Substitutions in a nanobody modelled against a Syf1-like HAT-repeat domain

The surface covered by the binder was helical, with charged, polar and hydrophobic side chains lying close together. It belonged to the Pre-mRNA-splicing factor Syf1-like N-terminal HAT-repeats domain-containing protein from Protostomia, of which the sequence used here may be a single domain. All structures were predicted, and every statement about binding was computed from their interfaces rather than measured.

Target sequence: MPRIWLDNCEFLMSQGLITRTRRTFDRALRALPITQHPRIWPLYIKFVRMYDLKETAVRVYRRYLKVRWHRIGSLDFRV

Starting nanobody (VHH) sequence: QVQLVESGGGSAQPGGSLRLSCAVSGSTIAIKYRGWFRQAPGKQRELVARIRVFIDTENYADSVKGRFTISRDNGWNTVYLQSNSLKPEDSAVYYCNVRKYGSSPDDYYDYWGQGTQVTVSS

This is the structural model for those sequences.
Amino acid sequence: MPRIWLDNCEFLMSQGLITRTRRTFDRALRALPITQHPRIWPLYIKFVRMYDLKETAVRVYRRYLKVRWHRIGSLDFRV
Amino acid sequence: QVQLVESGGGSAQPGGSLRLSCAVSGSTIAIKYRGWFRQAPGKQRELVARIRVFIDTENYADSVKGRFTISRDNGWNTVYLQSNSLKPEDSAVYYCNVRKYGSSPDDYYDYWGQGTQVTVSS
Repeated sequence: MPRIWLDNCEFLMSQGLITRTRRTFDRALRALPITQHPRIWPLYIKFVRMYDLKETAVRVYRRYLKVRWHRIGSLDFRV
Repeated sequence: QVQLVESGGGSAQPGGSLRLSCAVSGSTIAIKYRGWFRQAPGKQRELVARIRVFIDTENYADSVKGRFTISRDNGWNTVYLQSNSLKPEDSAVYYCNVRKYGSSPDDYYDYWGQGTQVTVSS
């Protein structure tokens, strides 16, 4: 369920565990059907912005654009 | 440490409105919830409204749904409670609250303001 993954990611974010948080987001996207990915992406993008992860941001936005064409206007690549 | 400064309390007539504000300063990392609780004399402190900060979702007590609205500024410096259609049973001390994640997933730390009195005439 996306909620369980999101709760875990929020906790890991709160603890500053950047690598573990990123891997957990990636696991959530692999484990969940693509129809549930819109539940994950908003928090993943917040995580990337919060920790200024430029390389991760590029990869996240590329995947996000592939999956969510209709919401392109919500992407922000600024630091 | 988190510091909370409340404002906007006072007296109102039934059907009136008050807008409560809560400014936060200090460390804002690891905040899970920002919200408002209230406590009437002889009663337990109860949730009024809160926002889950990371996902920006709102929860309201059933007794205030449709009458109260929680909101915040874009920077999460201030959280507001717009309290409309006030009733005498809304009279209480209103506390601003921050709940931060603790050191494990089930832990948390609560921080409280000093409280602001809301009194609705009967």

Residues were numbered sequentially along each chain, without an antibody numbering scheme. Each round made one substitution in the best design so far and was compared with that design. The starting nanobody could not be placed on the target with confidence.

In round 1, with Y101→F in CDR3, binding was expected to increase greatly relative to the starting design. A well-defined complex emerged, in which the binder's F101 lay against E10, F11 and S14 of the target. The substitution removed only a hydroxyl, which suggested that the site suited an aromatic ring but had little room, or no hydrogen-bond partner, for a polar tip. F101 was carried forward.

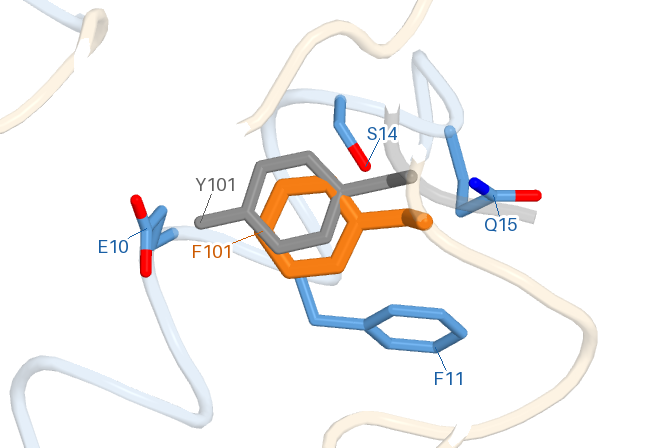
Y101→F beside target E10, F11, S14 and Q15, with the old side chain in gray, the new one in orange and the target's residues in blue. The close-ups each come from a single predicted structure, whose polar contacts are dashed; the text follows the consensus of the predictions, so the two can differ.

Round 2 introduced I55→Y in CDR2, and the computed verdict was stabilizing for binding. Isoleucine had rested on the target's E10, whereas tyrosine reached both E10 and L43. The backbones of binder V53 and F54 lost their hydrogen bonds to target K46, a cost that the broader packing of the ring apparently outweighed. This variant became the best design so far.

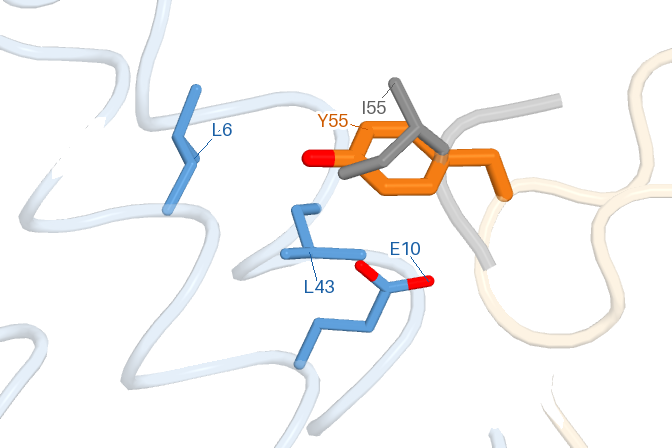
I55→Y with target L6, E10 and L43.

In round 3, S104→G in CDR3 was predicted to be binding-neutral. Serine and glycine both only grazed the target's F11, so the serine side chain probably contributed little at this edge of the interface. S104 was kept.

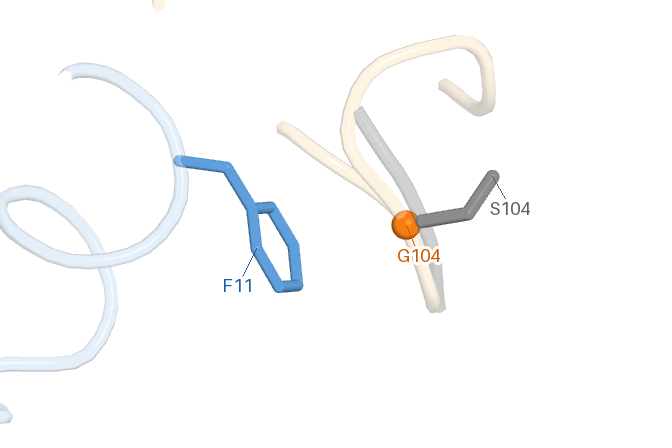
S104→G with target F11.

With F54→V in CDR2, in round 4, binding was expected to increase relative to the best design so far. Phenylalanine had contacted target E10, M13, S14 and M50, and valine kept all of these except M50. Elsewhere, binder I29 came to rest on target Q15, while binder A30 ceased to pack against S14. The smaller side chain may have let the neighboring CDR1 loop settle differently on the helix. V54 was carried forward alongside Y55 and F101.

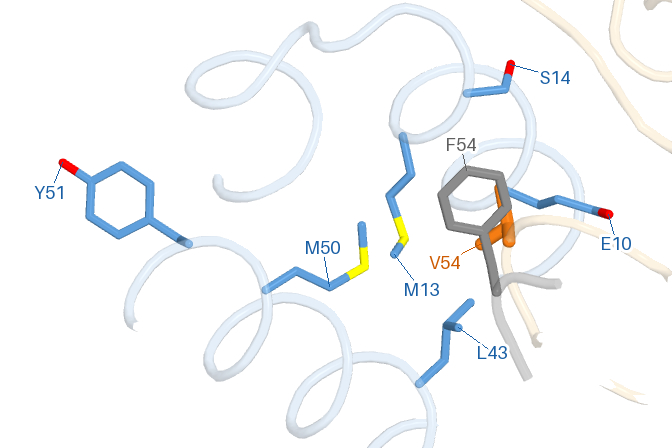
F54→V with target E10, M13, S14, L43, M50 and Y51.

Round 5 introduced Y55→M, and the computed verdict was destabilizing for binding. Methionine met the same target residues as tyrosine, E10 and L43, so the contacts alone did not explain the result. A flexible chain may have covered that surface less well than a flat, rigid ring. Y55 was retained.

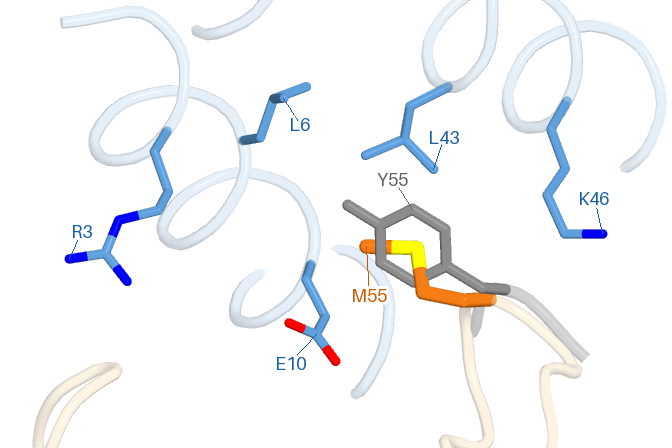
Y55→M with target R3, L6, E10, L43 and K46.

In round 6, P105→I in CDR3 was a predicted loss for binding. Proline had lain across target D7, N8 and F11, whereas isoleucine touched only F11. Binder D106 also no longer sat close to the like-charged target D7, but any relief of repulsion was apparently insufficient. Proline restricts the backbone and may have held this part of the loop against the helix. It was left in place.

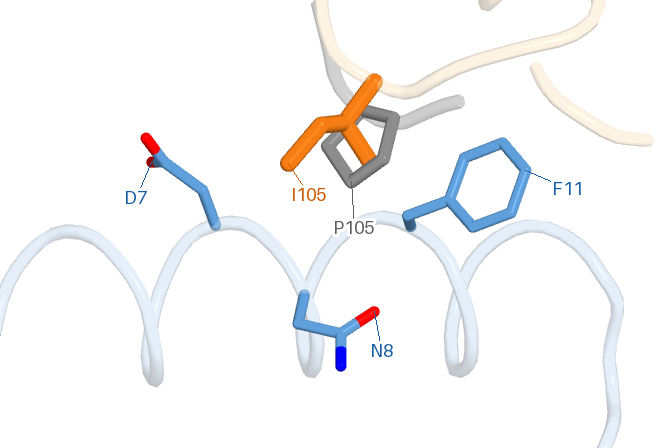
P105→I with target D7, N8 and F11.

Once F101→E was made in round 7, binding was expected to fall sharply relative to the best design so far. The phenylalanine had been seated on target E10, F11 and S14, but the glutamate variant had no reliable placement. Exchanging the ring for a carboxylate probably removed hydrophobic packing and also brought a negative charge toward the target's E10. The substitution was discarded.

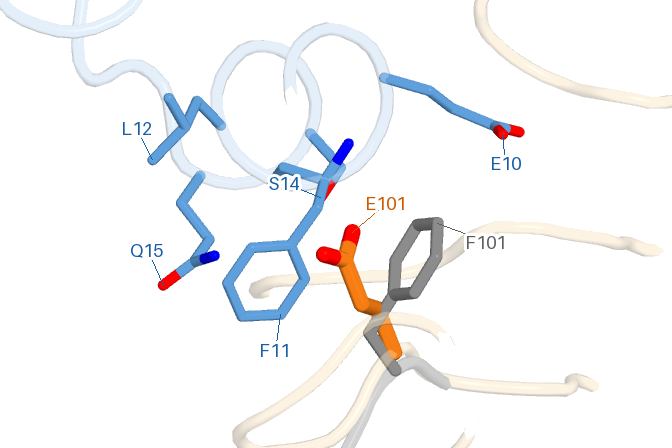
F101→E, with the variant laid onto the earlier design's pose, beside target E10, F11, L12, S14 and Q15.

Round 8 introduced F101→L, and the computed verdict was strongly destabilizing for binding. Again, the packing on target E10, F11 and S14 gave way to an uncertain complex. Since leucine is uncharged and nonpolar, hydrophobicity alone appeared not to be enough, and the size and flat face of the phenyl ring probably mattered. F101 was kept.

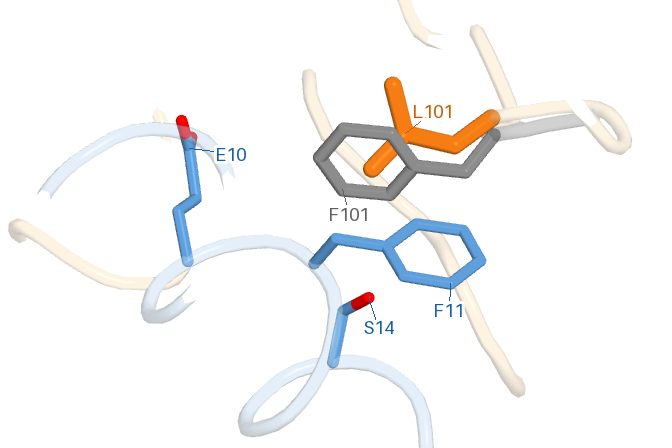
F101→L with target E10, F11 and S14.

In round 9, Y55→G was a large predicted loss for binding. Glycine left no side chain to span target E10 and L43, and the nanobody could no longer be positioned with confidence. The packing at this position thus seemed to help anchor the whole interface, although glycine could also have loosened CDR2. Y55 stayed.

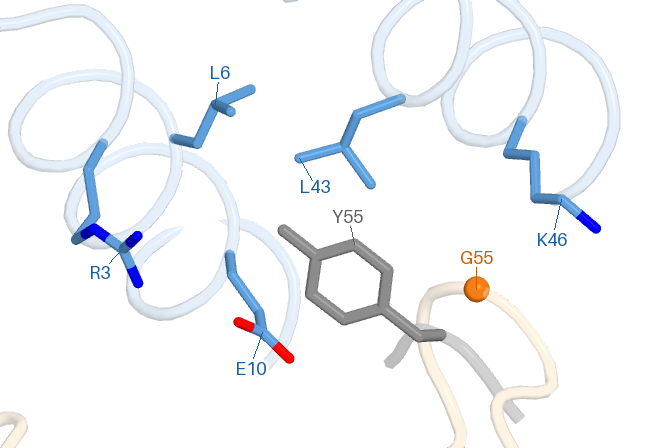
Y55→G with target R3, L6, E10, L43 and K46.

With Y55→I in round 10, which restored the starting residue, binding was expected to decrease relative to the best design so far. Now next to V54, isoleucine touched both E10 and L43 of the target, as tyrosine did. Reaching L43 was therefore unlikely to be the whole of tyrosine's advantage. Together with the methionine variant, this suggested that the shape of the ring, or perhaps its hydroxyl, also counted. Tyrosine was retained.

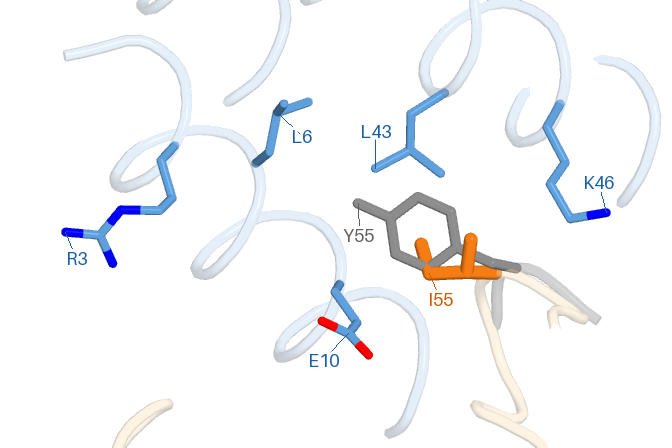
Y55→I with target R3, L6, E10, L43 and K46.

Round 11 introduced D56→N in CDR2, and the computed verdict was neutral for binding. Aspartate had only brushed the target's K46, and asparagine made similarly faint contact with K46 and V79. Removing the negative charge had little effect, which argued against an important attraction to that lysine. D56 was kept.

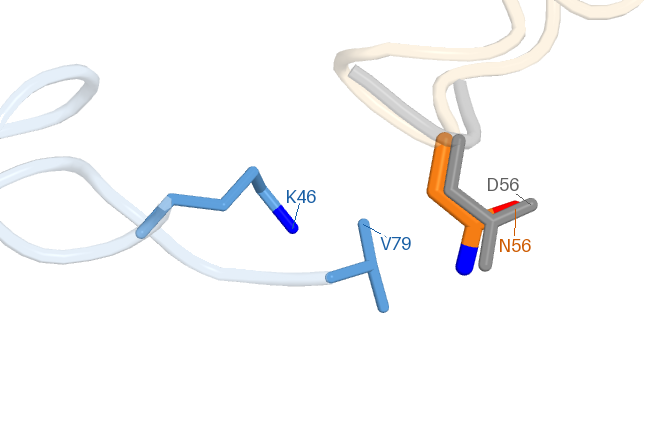
D56→N with target K46 and V79.

In round 12, I29→H in CDR1 was predicted to be binding-neutral. Isoleucine had packed against target Q15, whereas histidine gave up that contact and just skimmed S14. The Q15 contact thus appeared dispensable, and it was unlikely by itself to account for the predicted gain from F54→V. I29 remained.

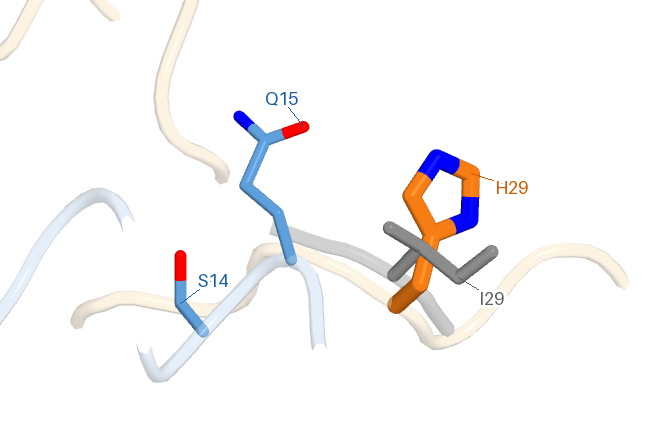
I29→H with target S14 and Q15.

Once K32→Y was made in CDR1 in round 13, binding was expected to drop steeply relative to the best design so far. The lysine had made only marginal contact with target E10, yet the tyrosine variant yielded no dependable complex. So light a contact did not explain the size of the effect. The positive charge may have complemented the acidic target surface from a distance, or the lysine may have supported the binder's own loops. K32 was retained.

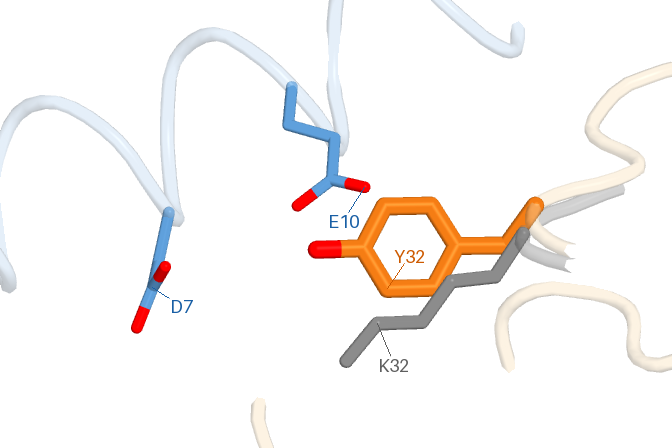
K32→Y, with the variant laid onto the earlier design's pose, beside target D7 and E10.

Round 14 introduced V54→W, and the computed verdict was destabilizing for binding. Tryptophan kept valine's contacts with target E10, M13 and S14 and added M50, while binder I29 lost its packing on Q15. This echoed the pattern with phenylalanine, as both aromatic residues reached M50 and both were predicted to bind less well than valine. Bulk here may have kept the surrounding loops from seating as well. V54 was kept.

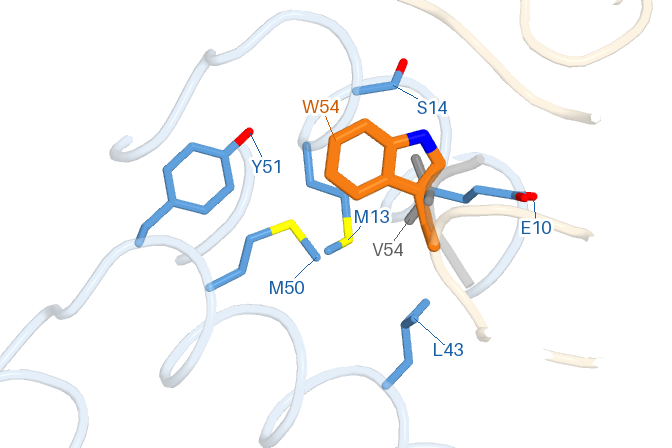
V54→W with target E10, M13, S14, L43, M50 and Y51.

In round 15, I29→L was predicted to be binding-neutral. Leucine lay against target Q15 just as isoleucine had. Taken with the histidine variant, this pointed to a peripheral position that tolerated differences in both shape and polarity. The substitution was not adopted.

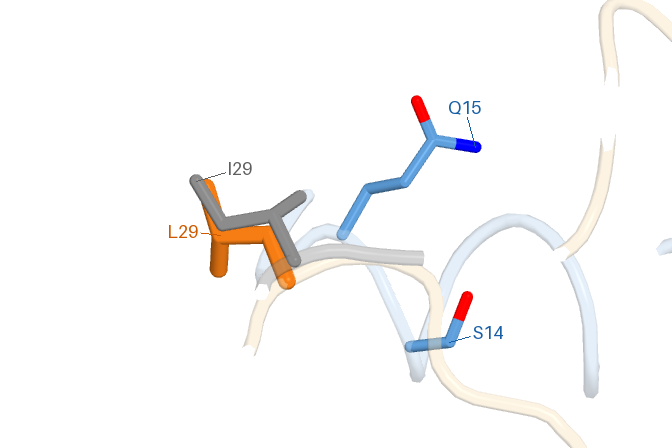
I29→L with target S14 and Q15.

With K32→D in round 16, binding was expected to decrease greatly relative to the best design so far. In place of a complex with lysine at the fringe of target E10, there was no trustworthy arrangement of the two chains. Aspartate could have been repelled by E10, but uncharged tyrosine had also caused a large predicted loss. The likelier common cause was the removal of lysine itself, whether of its charge or of its long, flexible chain. K32 stayed.

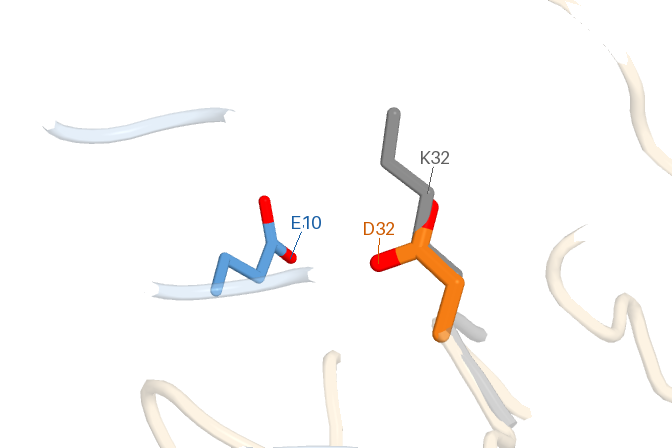
K32→D, with the variant laid onto the earlier design's pose, beside target E10.

Round 17 introduced F101→R, and the computed verdict was strongly destabilizing for binding. The ring's contacts with target E10, F11 and S14 were once more replaced by an unresolved placement. Arginine might in principle have paired with E10, but neither charge was tolerated here. With the tyrosine and leucine results, this implied a site that needed a plain, nonpolar aromatic ring. F101 was retained.

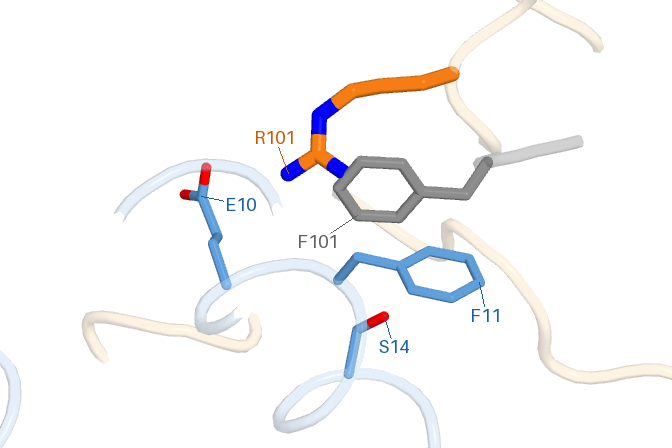
F101→R with target E10, F11 and S14.

The best design overall was that of round 4, which carried F54→V, I55→Y and Y101→F. It was predicted to bind far better than the starting nanobody, and its interface was modelled with confidence.

Final nanobody sequence: QVQLVESGGGSAQPGGSLRLSCAVSGSTIAIKYRGWFRQAPGKQRELVARIRVVYDTENYADSVKGRFTISRDNGWNTVYLQSNSLKPEDSAVYYCNVRKFGSSPDDYYDYWGQGTQVTVSS

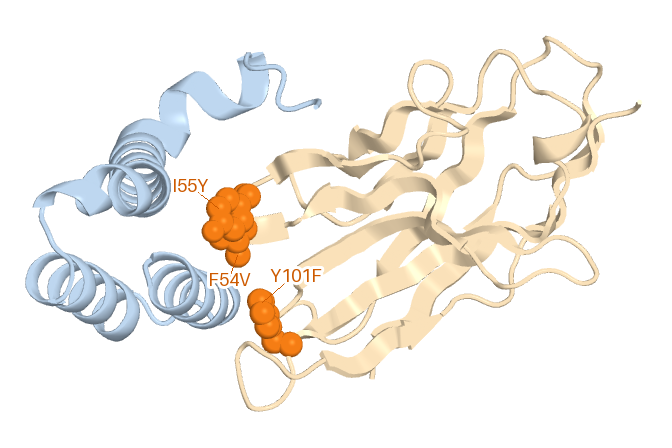
The whole final complex, with the target in pale blue, the binder in pale orange and the side chains that differ from the start as orange spheres.

The predictions favored a binder that gathered its loops around the target helix running through D7 to Q15, with E10 at the center. Binder position 101 needed phenylalanine against target E10, F11 and S14. Position 55 did best with tyrosine across target E10 and L43, position 54 with a compact valine on E10, M13 and S14, and position 105 with proline on D7, N8 and F11. Lysine was favored at position 32 despite its slight direct contact.

In the final model, binder R52 also formed salt bridges with target D7 and E10, and binder A30 made a backbone-to-backbone hydrogen bond with target S14. Like charges remained close between binder R52 and target R3, and between binder D106 and target D7. These binder residues were never varied, so their contributions were untested. Binder positions 29, 56 and 104 accepted the substitutions tried without a clear predicted gain or loss.

The predictions argued against tyrosine, leucine or a charged residue at binder position 101, against glycine or an aliphatic chain at 55, against isoleucine at 105, and against tyrosine or aspartate at 32. They also disfavored a bulky aromatic at 54, where a small, well-fitting side chain was preferred to one that reached more of the target.